Substitutions in a minibinder against a RelE/ParE family toxin

The target is a type II toxin-antitoxin system RelE/ParE family toxin from Bacillales.

Target sequence: MENYKVEVLPEANNDIDEIFDYILLDNPEAAYNMMDKIFSNLEQLTSFPKLGNKLDHKLIKYYEFRMLNIDPYVAFYRIMNNTVYIYRILHGARDYIKILKDDK

Starting minibinder sequence: NPEDDMDWKEQAQAYKDFAIAYQLYLKAKRGEKLTEEEIEFAIKGSKSKHRALRKMAKKILKEIS

Backbone model:
Amino acid sequence: MENYKVEVLPEANNDIDEIFDYILLDNPEAAYNMMDKIFSNLEQLTSFPKLGNKLDHKLIKYYEFRMLNIDPYVAFYRIMNNTVYIYRILHGARDYIKILKDDK
Amino acid sequence: NPEDDMDWKEQAQAYKDFAIAYQLYLKAKRGEKLTEEEIEFAIKGSKSKHRALRKMAKKILKEIS
């Protein structure tokens, strides 16, 4: 069985840092539990790259983004060749269509 | 930025190490004595490339000093 590489792009790394810092202000245990949850979900993409649902929006359909729920966040990623690129990890309430268009 | 040299698997491990460091910090704050191995873990963490782990480990060392 073929394993995919997972690459976390700079903006997604910054998103992870911001999530941790935000939760850390309130509860250090919740902060590191969320990190474990995030990275466990990213690990699944090495074997199941299509686990997230296709993002089917006319303004960004060409890019073939996928959405993986990591409640309350969503990881936005693309599959190119044998690599999964994590573009952003954003709170599910944010205007991610605008954010994804501006990033790429 | 030293964290920029870490791939995401290394970052994941650093956050797991942060969890351990936080528990050691709470142990020290309760006045409980850390073992030699726990002190060595804190010393290593205080030199980590990962900012959050490094800061938490330094808090342990400050608490037991």
């Amino acid at each position: 069985m073929e394993n995919y590489k997972v690459e976390v792009l700079p903006e997604a790394n910054n998103d992870i840092d911001e999530i941790f810092d935000y939760i850390l202000l309130d509860n250090p245990e919740a902060a590191y539990n969320m990190m474990d949850k995030i990275f466990s979900n990213l690990e699944q993409l090495t074997s199941f790259p299509k686990l997230g649902n296709k993002l089917d929006h006319k303004l960004i359909k060409y890019y073939e983004f996928r959405m993986l729920n990591i409640d309350p966040y969503v990881a936005f990623y693309r599959i190119m060749n044998n690599t999964v690129y994590i573009y952003r990890i954003l709170h599910g309430a944010r205007d991610y269509i605008k954010i994804l268009k501006d990033d790429k | 930025n030293p964290e920029d040299d870490m791939d995401w698997k290394e970052q994941a491990q650093a956050y797991k190490d942060f969890a351990i460091a936080y528990q050691l910090y709470l142990k020290a704050k309760r006045g409980e004595k850390l073992t030699e191995e726990e002190i060595e873990f804190a010393i290593k963490g205080s030199k980590s490339k990962h900012r959050a782990l490094r800061k938490m480990a330094k808090k342990i060392l400050k608490e037991i000093s």

All structures and binding effects described here come from computational prediction rather than measurement.

(1) The first mutant changes Y to E at position 22, in helix 1 of the binder, where the tyrosine lies against target P28, E29 and Y32. The modelled interaction gets much weaker, and the starting design is retained. No reliable placement on the target emerges. Glutamate probably suffers both from lacking the broad ring and from bringing a negative charge toward target E29.

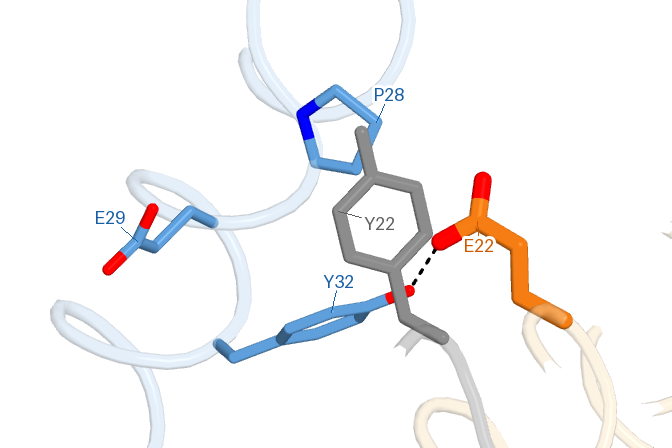
Y to E at position 22, with the old side chain in gray, the new one in orange, and target P28, E29 and Y32 in blue. Only one of the repeated predictions is pictured each time, with dashes for its possible hydrogen bonds; only those that persist from model to model count as bonds in the text.

(2) The substitution F to L at position 18 replaces a helix 1 ring that touches target F20, L24 and Y32. This mutant is expected to be a much weaker binder than the starting design and is dropped. Leucine reaches only target F20, and the binder shifts. Binder Y15 and K16 pick up contacts, but binder Q23 loses its hydrogen bond to target Y32 and binder A52 leaves target F20. The branched side chain may seat the helix poorly.

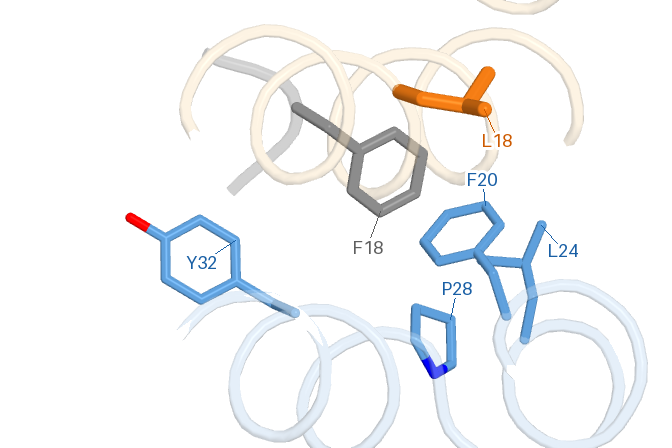
F to L at position 18, with target F20, L24, P28 and Y32.

(3) Binder W8, in helix 1, hydrogen bonds to the backbone of target V6 and rests against target V6, V8, F39, L42 and E43. With W to S at position 8, the modelled interaction gets far weaker, so tryptophan stays. The bound arrangement becomes uncertain, presumably because serine is too small to cover this largely hydrophobic patch.

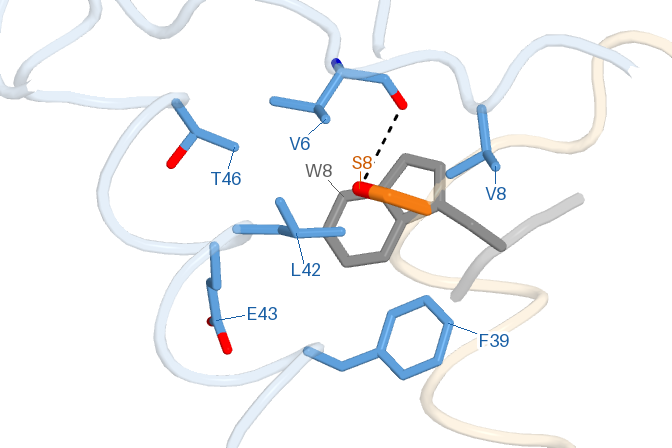
W to S at position 8, with target V6, V8, F39, L42, E43 and T46.

(4) Changing A to G at position 19 removes a helix 1 methyl group that sits against target Y32. The modelled interaction gets stronger, and this mutant becomes the best design so far. Glycine only grazes that tyrosine, while binder K16 gains a salt bridge to target D36. Although glycine usually costs helix stability, the extra room may let the helix settle more favorably on the target.

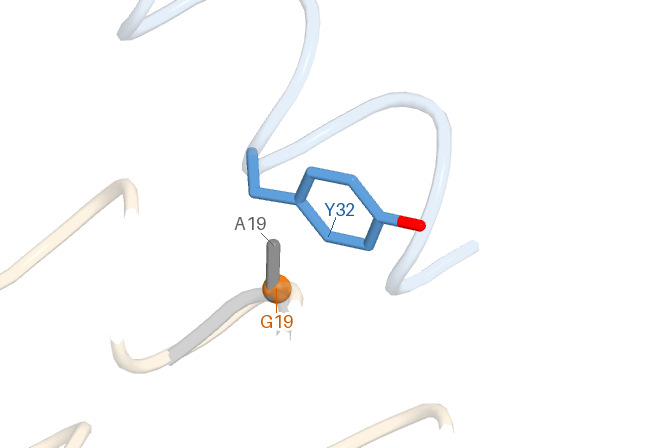
A to G at position 19, beside target Y32.

(5) In helix 3, A to L at position 52 enlarges a residue that contacts target F20. The mutant is expected to be a far weaker binder than the best design so far and is set aside. It cannot be positioned with confidence, so no contacts explain the loss; a bulky, branched hydrophobic group may simply fit badly here.

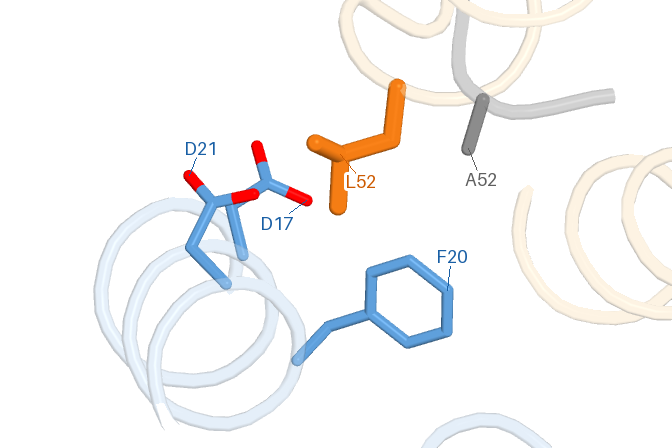
A to L at position 52, with target D17, F20 and D21.

(6) This mutant carries Y to T at position 22, where the ring now covers target P28 and Y32. A much weaker modelled interaction results, and tyrosine is kept. Threonine scarcely reaches either residue, and the salt bridge from binder K16 to target D36 disappears. Together with the glutamate result, this suggests that the site needs the reach and flat surface of a ring.

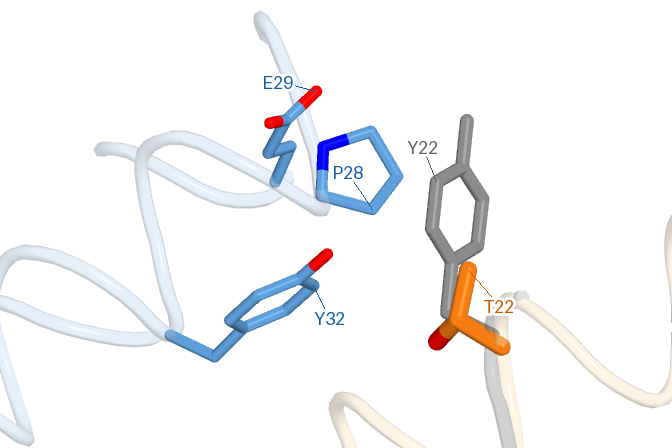
Y to T at position 22, with target P28, E29 and Y32.

(7) The substitution F to I at position 18 again removes the ring lying against target F20, L24 and Y32. The modelled interaction gets much weaker, leaving the best design so far unchanged. No dependable binding geometry is obtained. As with leucine, hydrophobicity alone appears insufficient, and branching close to the backbone may be awkward in this helix.

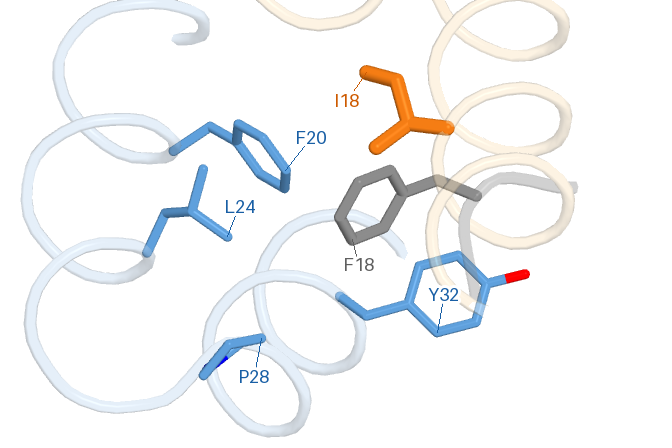
F to I at position 18, with target F20, L24, P28 and Y32.

(8) Changing A to R at position 52 puts a long, positive side chain where alanine meets target F20. The modelled interaction stays about the same, and the substitution is not carried forward. Arginine keeps that contact and forms salt bridges with target D17 and D21, while binder Q11 gains a hydrogen bond to target D17. The cost of desolvating and ordering the arginine may cancel these gains.

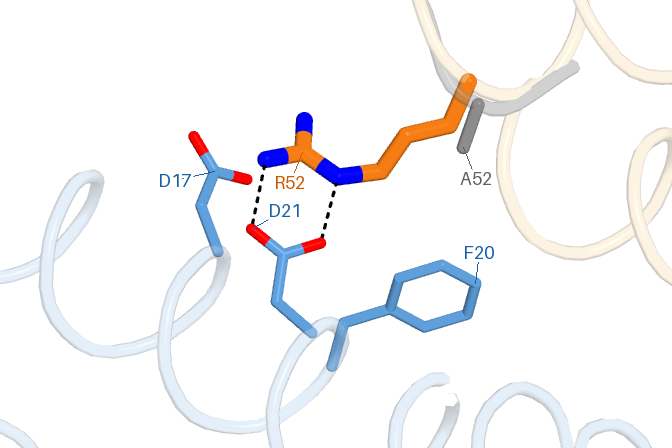
A to R at position 52, with target D17, F20 and D21.

(9) Binder A12, in helix 1, sits against target F39. The mutant with A to V at position 12 is expected to be a much weaker binder, so alanine remains. Valine still touches target F39 and binder Y15 gains contact with target I16, but binder W8 loses target L42 and binder K16 loses its salt bridge. The added bulk plausibly nudges the helix out of place.

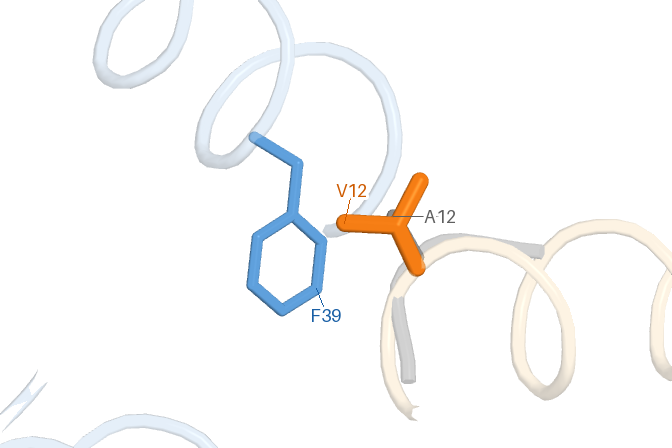
A to V at position 12, beside target F39.

(10) Next is A to Q at position 52, again replacing the methyl group next to target F20. Predicted binding is essentially unchanged, and alanine is retained. Glutamine preserves the contact and adds a hydrogen bond to target D21. Since both glutamine and arginine are tolerated, the difficulty with leucine seems to be its shape or its nonpolar tip near acidic residues, rather than size alone.

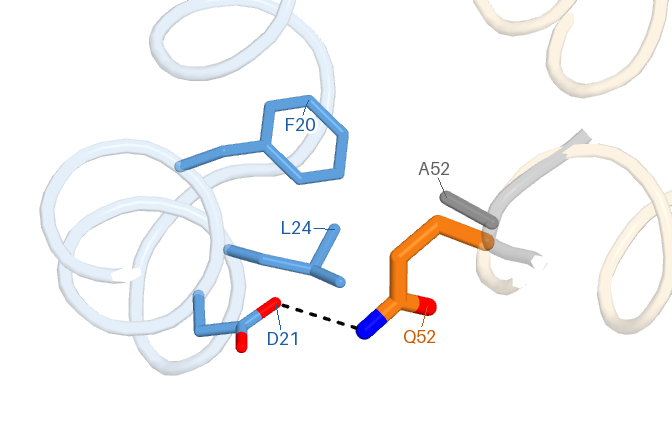
A to Q at position 52, with target F20, D21 and L24.

(11) The substitution G to H at position 19 adds a ring where glycine hardly meets target Y32. The modelled interaction gets weaker, and glycine stays. Histidine touches target E29 and Y32 and hydrogen bonds to the former. Binder K16, however, trades its salt bridge for contact with target Y32, while binder F18 and Q23 lose their interactions with that tyrosine. These rearrangements apparently outweigh the new bond.

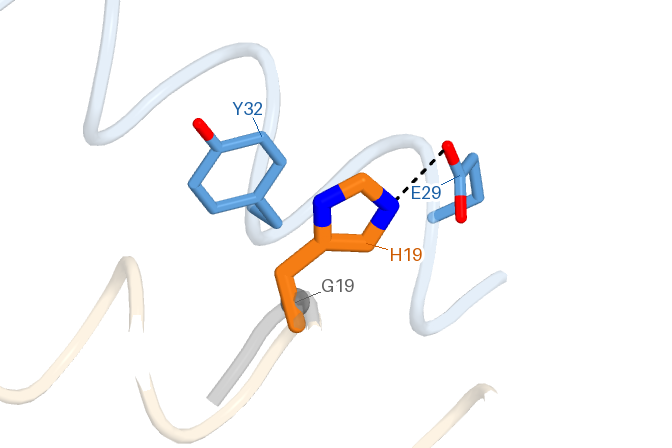
G to H at position 19, with target E29 and Y32.

(12) With G to R at position 19, a long, charged side chain replaces the same glycine at the edge of target Y32. A far weaker binder is expected, and the mutant is discarded. Arginine lies along that tyrosine, but the salt bridge between binder K16 and target D36 is lost. Alanine, histidine and arginine all lack this bridge, suggesting that a side chain here hinders the approach of the helix.

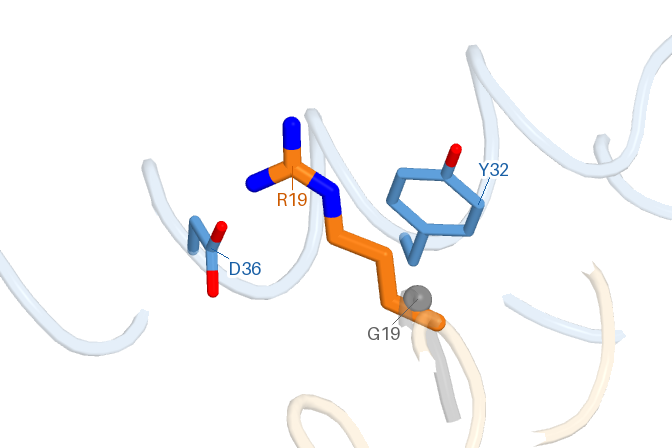
G to R at position 19, with target Y32 and D36.

(13) In helix 1, Q to R at position 11 alters a residue that only brushes target N13 and F39. This mutant is expected to be a stronger binder and becomes the best design so far, carrying both G19 and R11. Arginine rests against target N13 and forms a salt bridge with target D17. Its length and charge likely turn a marginal position into a useful one.

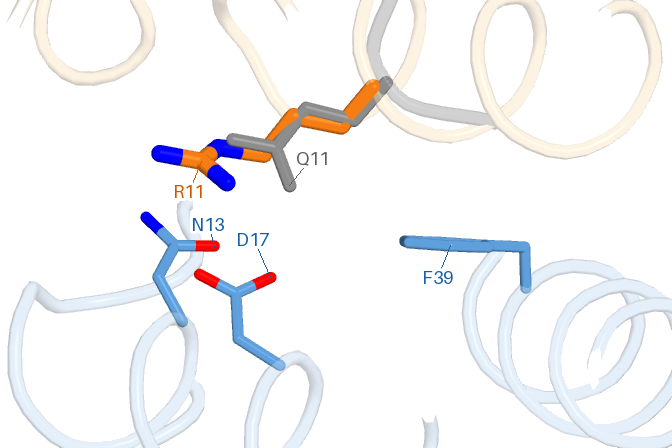
Q to R at position 11, with target N13, D17 and F39.

(14) Changing W to H at position 8 shrinks the ring that bonds to the target V6 backbone and spans target V6, V8, F39, L42 and E43. The modelled interaction gets much weaker, so tryptophan is kept. Histidine retains the backbone hydrogen bond and adds one to target E43, and binder R11 gains contact with target F39, but the smaller ring packs against target V6 alone. Hydrogen bonding apparently cannot replace the hydrophobic coverage of tryptophan.

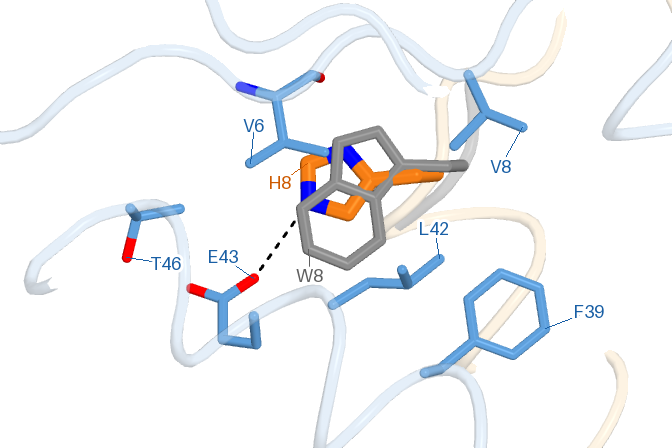
W to H at position 8, with target V6, V8, F39, L42, E43 and T46.

(15) Binder K9, in helix 1, makes only glancing contact with target E43. After K to Q at position 9, the modelled interaction is about as strong as before, and lysine is retained. Glutamine is equally peripheral, which suggests that the charge here contributes little.

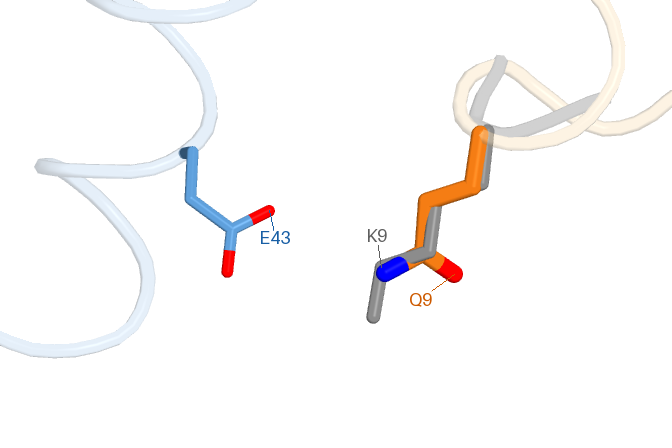
K to Q at position 9, beside target E43.

(16) The substitution I to K at position 39 lies in binder helix 2, where isoleucine has no persistent contact with the target. The mutant is expected to bind about equally well and is not adopted. Lysine makes no lasting contact either, consistent with a position outside the interface.

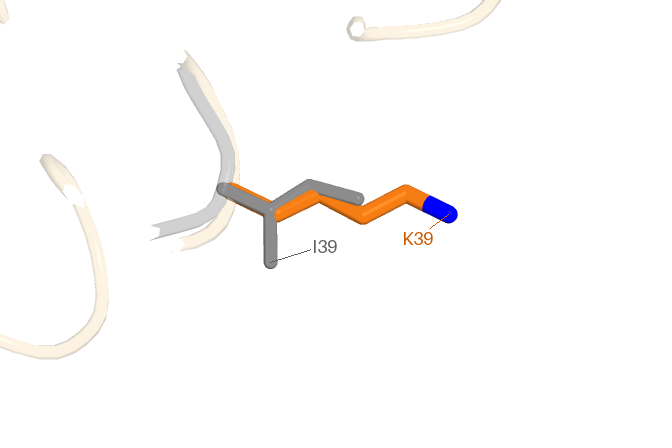
I to K at position 39, with no target residue near enough to be drawn.

(17) With F to S at position 18, a small polar group replaces the ring touching target F20, L24 and Y32. The modelled interaction gets stronger, and S18 joins R11 and G19 in the best design so far. Serine sits against target Y32 and hydrogen bonds to it through both side chain and backbone, while binder Q23 loses its own bond to that residue. A compact hydroxyl-bearing residue may engage the tyrosine in a way that the bulkier, nonpolar leucine and isoleucine cannot, although those were tested in earlier backgrounds.

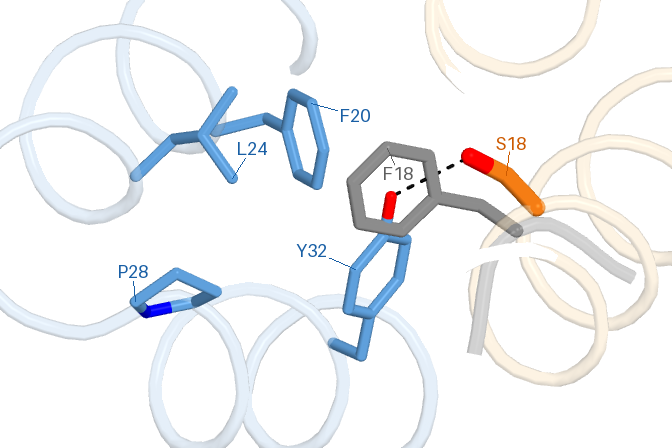
F to S at position 18, with target F20, L24, P28 and Y32.

(18) This mutant has A to M at position 12, lengthening the side chain that faces target F39. It is expected to be a much weaker binder, and alanine stays. Methionine touches the same residue, so the contacts do not explain the loss. Taken with valine, the result suggests that there is room for only a small side chain.

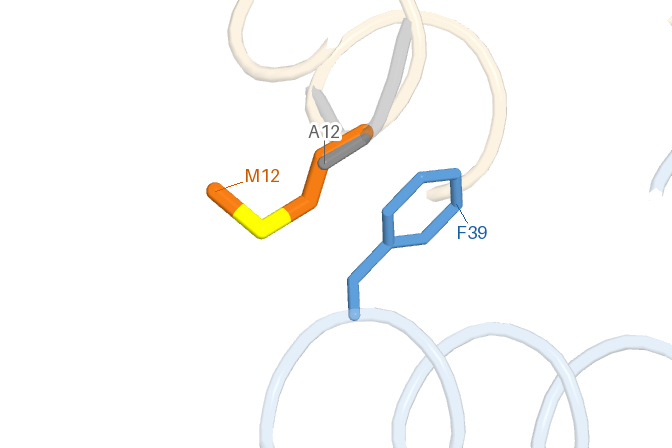
A to M at position 12, beside target F39.

The best design overall is mutant 17, which combines Q to R at position 11, F to S at position 18 and A to G at position 19. It is expected to be a much stronger binder than the starting design, and its interface is predicted with confidence.

Final sequence: NPEDDMDWKERAQAYKDSGIAYQLYLKAKRGEKLTEEEIEFAIKGSKSKHRALRKMAKKILKEIS

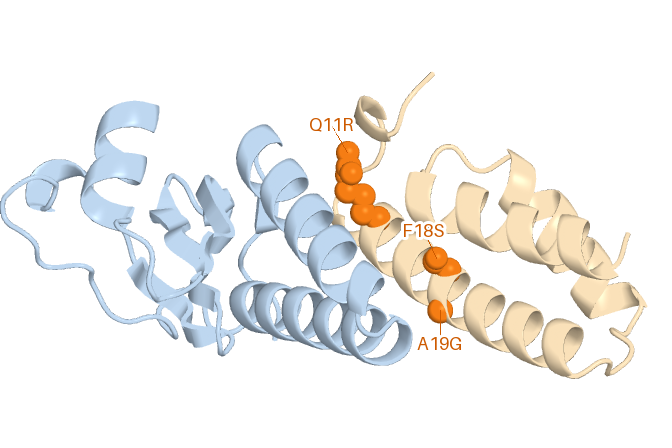
The final complex, with the target in pale blue, the binder in pale orange and the side chains that differ from the start as orange spheres.

Against this target, the predictions favor an interface carried by helix 1 and anchored by large aromatic residues. Binder W8 covers the patch around target V6, V8 and L42, and binder Y22 covers target P28 and Y32. Between them, binder Y15, which is not varied here, contacts target F20, M35 and F39 and hydrogen bonds to target D17. Small residues are preferred at the binder's other close approaches to target rings: alanine at position 12 against target F39, and serine at position 18 and glycine at position 19 beside target Y32, with the serine supplying hydrogen bonds.

Positive side chains complement the target's acidic residues, with binder R11, K16 and R51 pairing with target D17, D36 and D21, respectively. Extra polar contacts do not guarantee a predicted gain, since arginine and glutamine at binder position 52 only match alanine. In the binder, the predictions argue against smaller replacements for W8 or Y22, added bulk at positions 12 and 19, leucine or isoleucine at position 18, and leucine at position 52.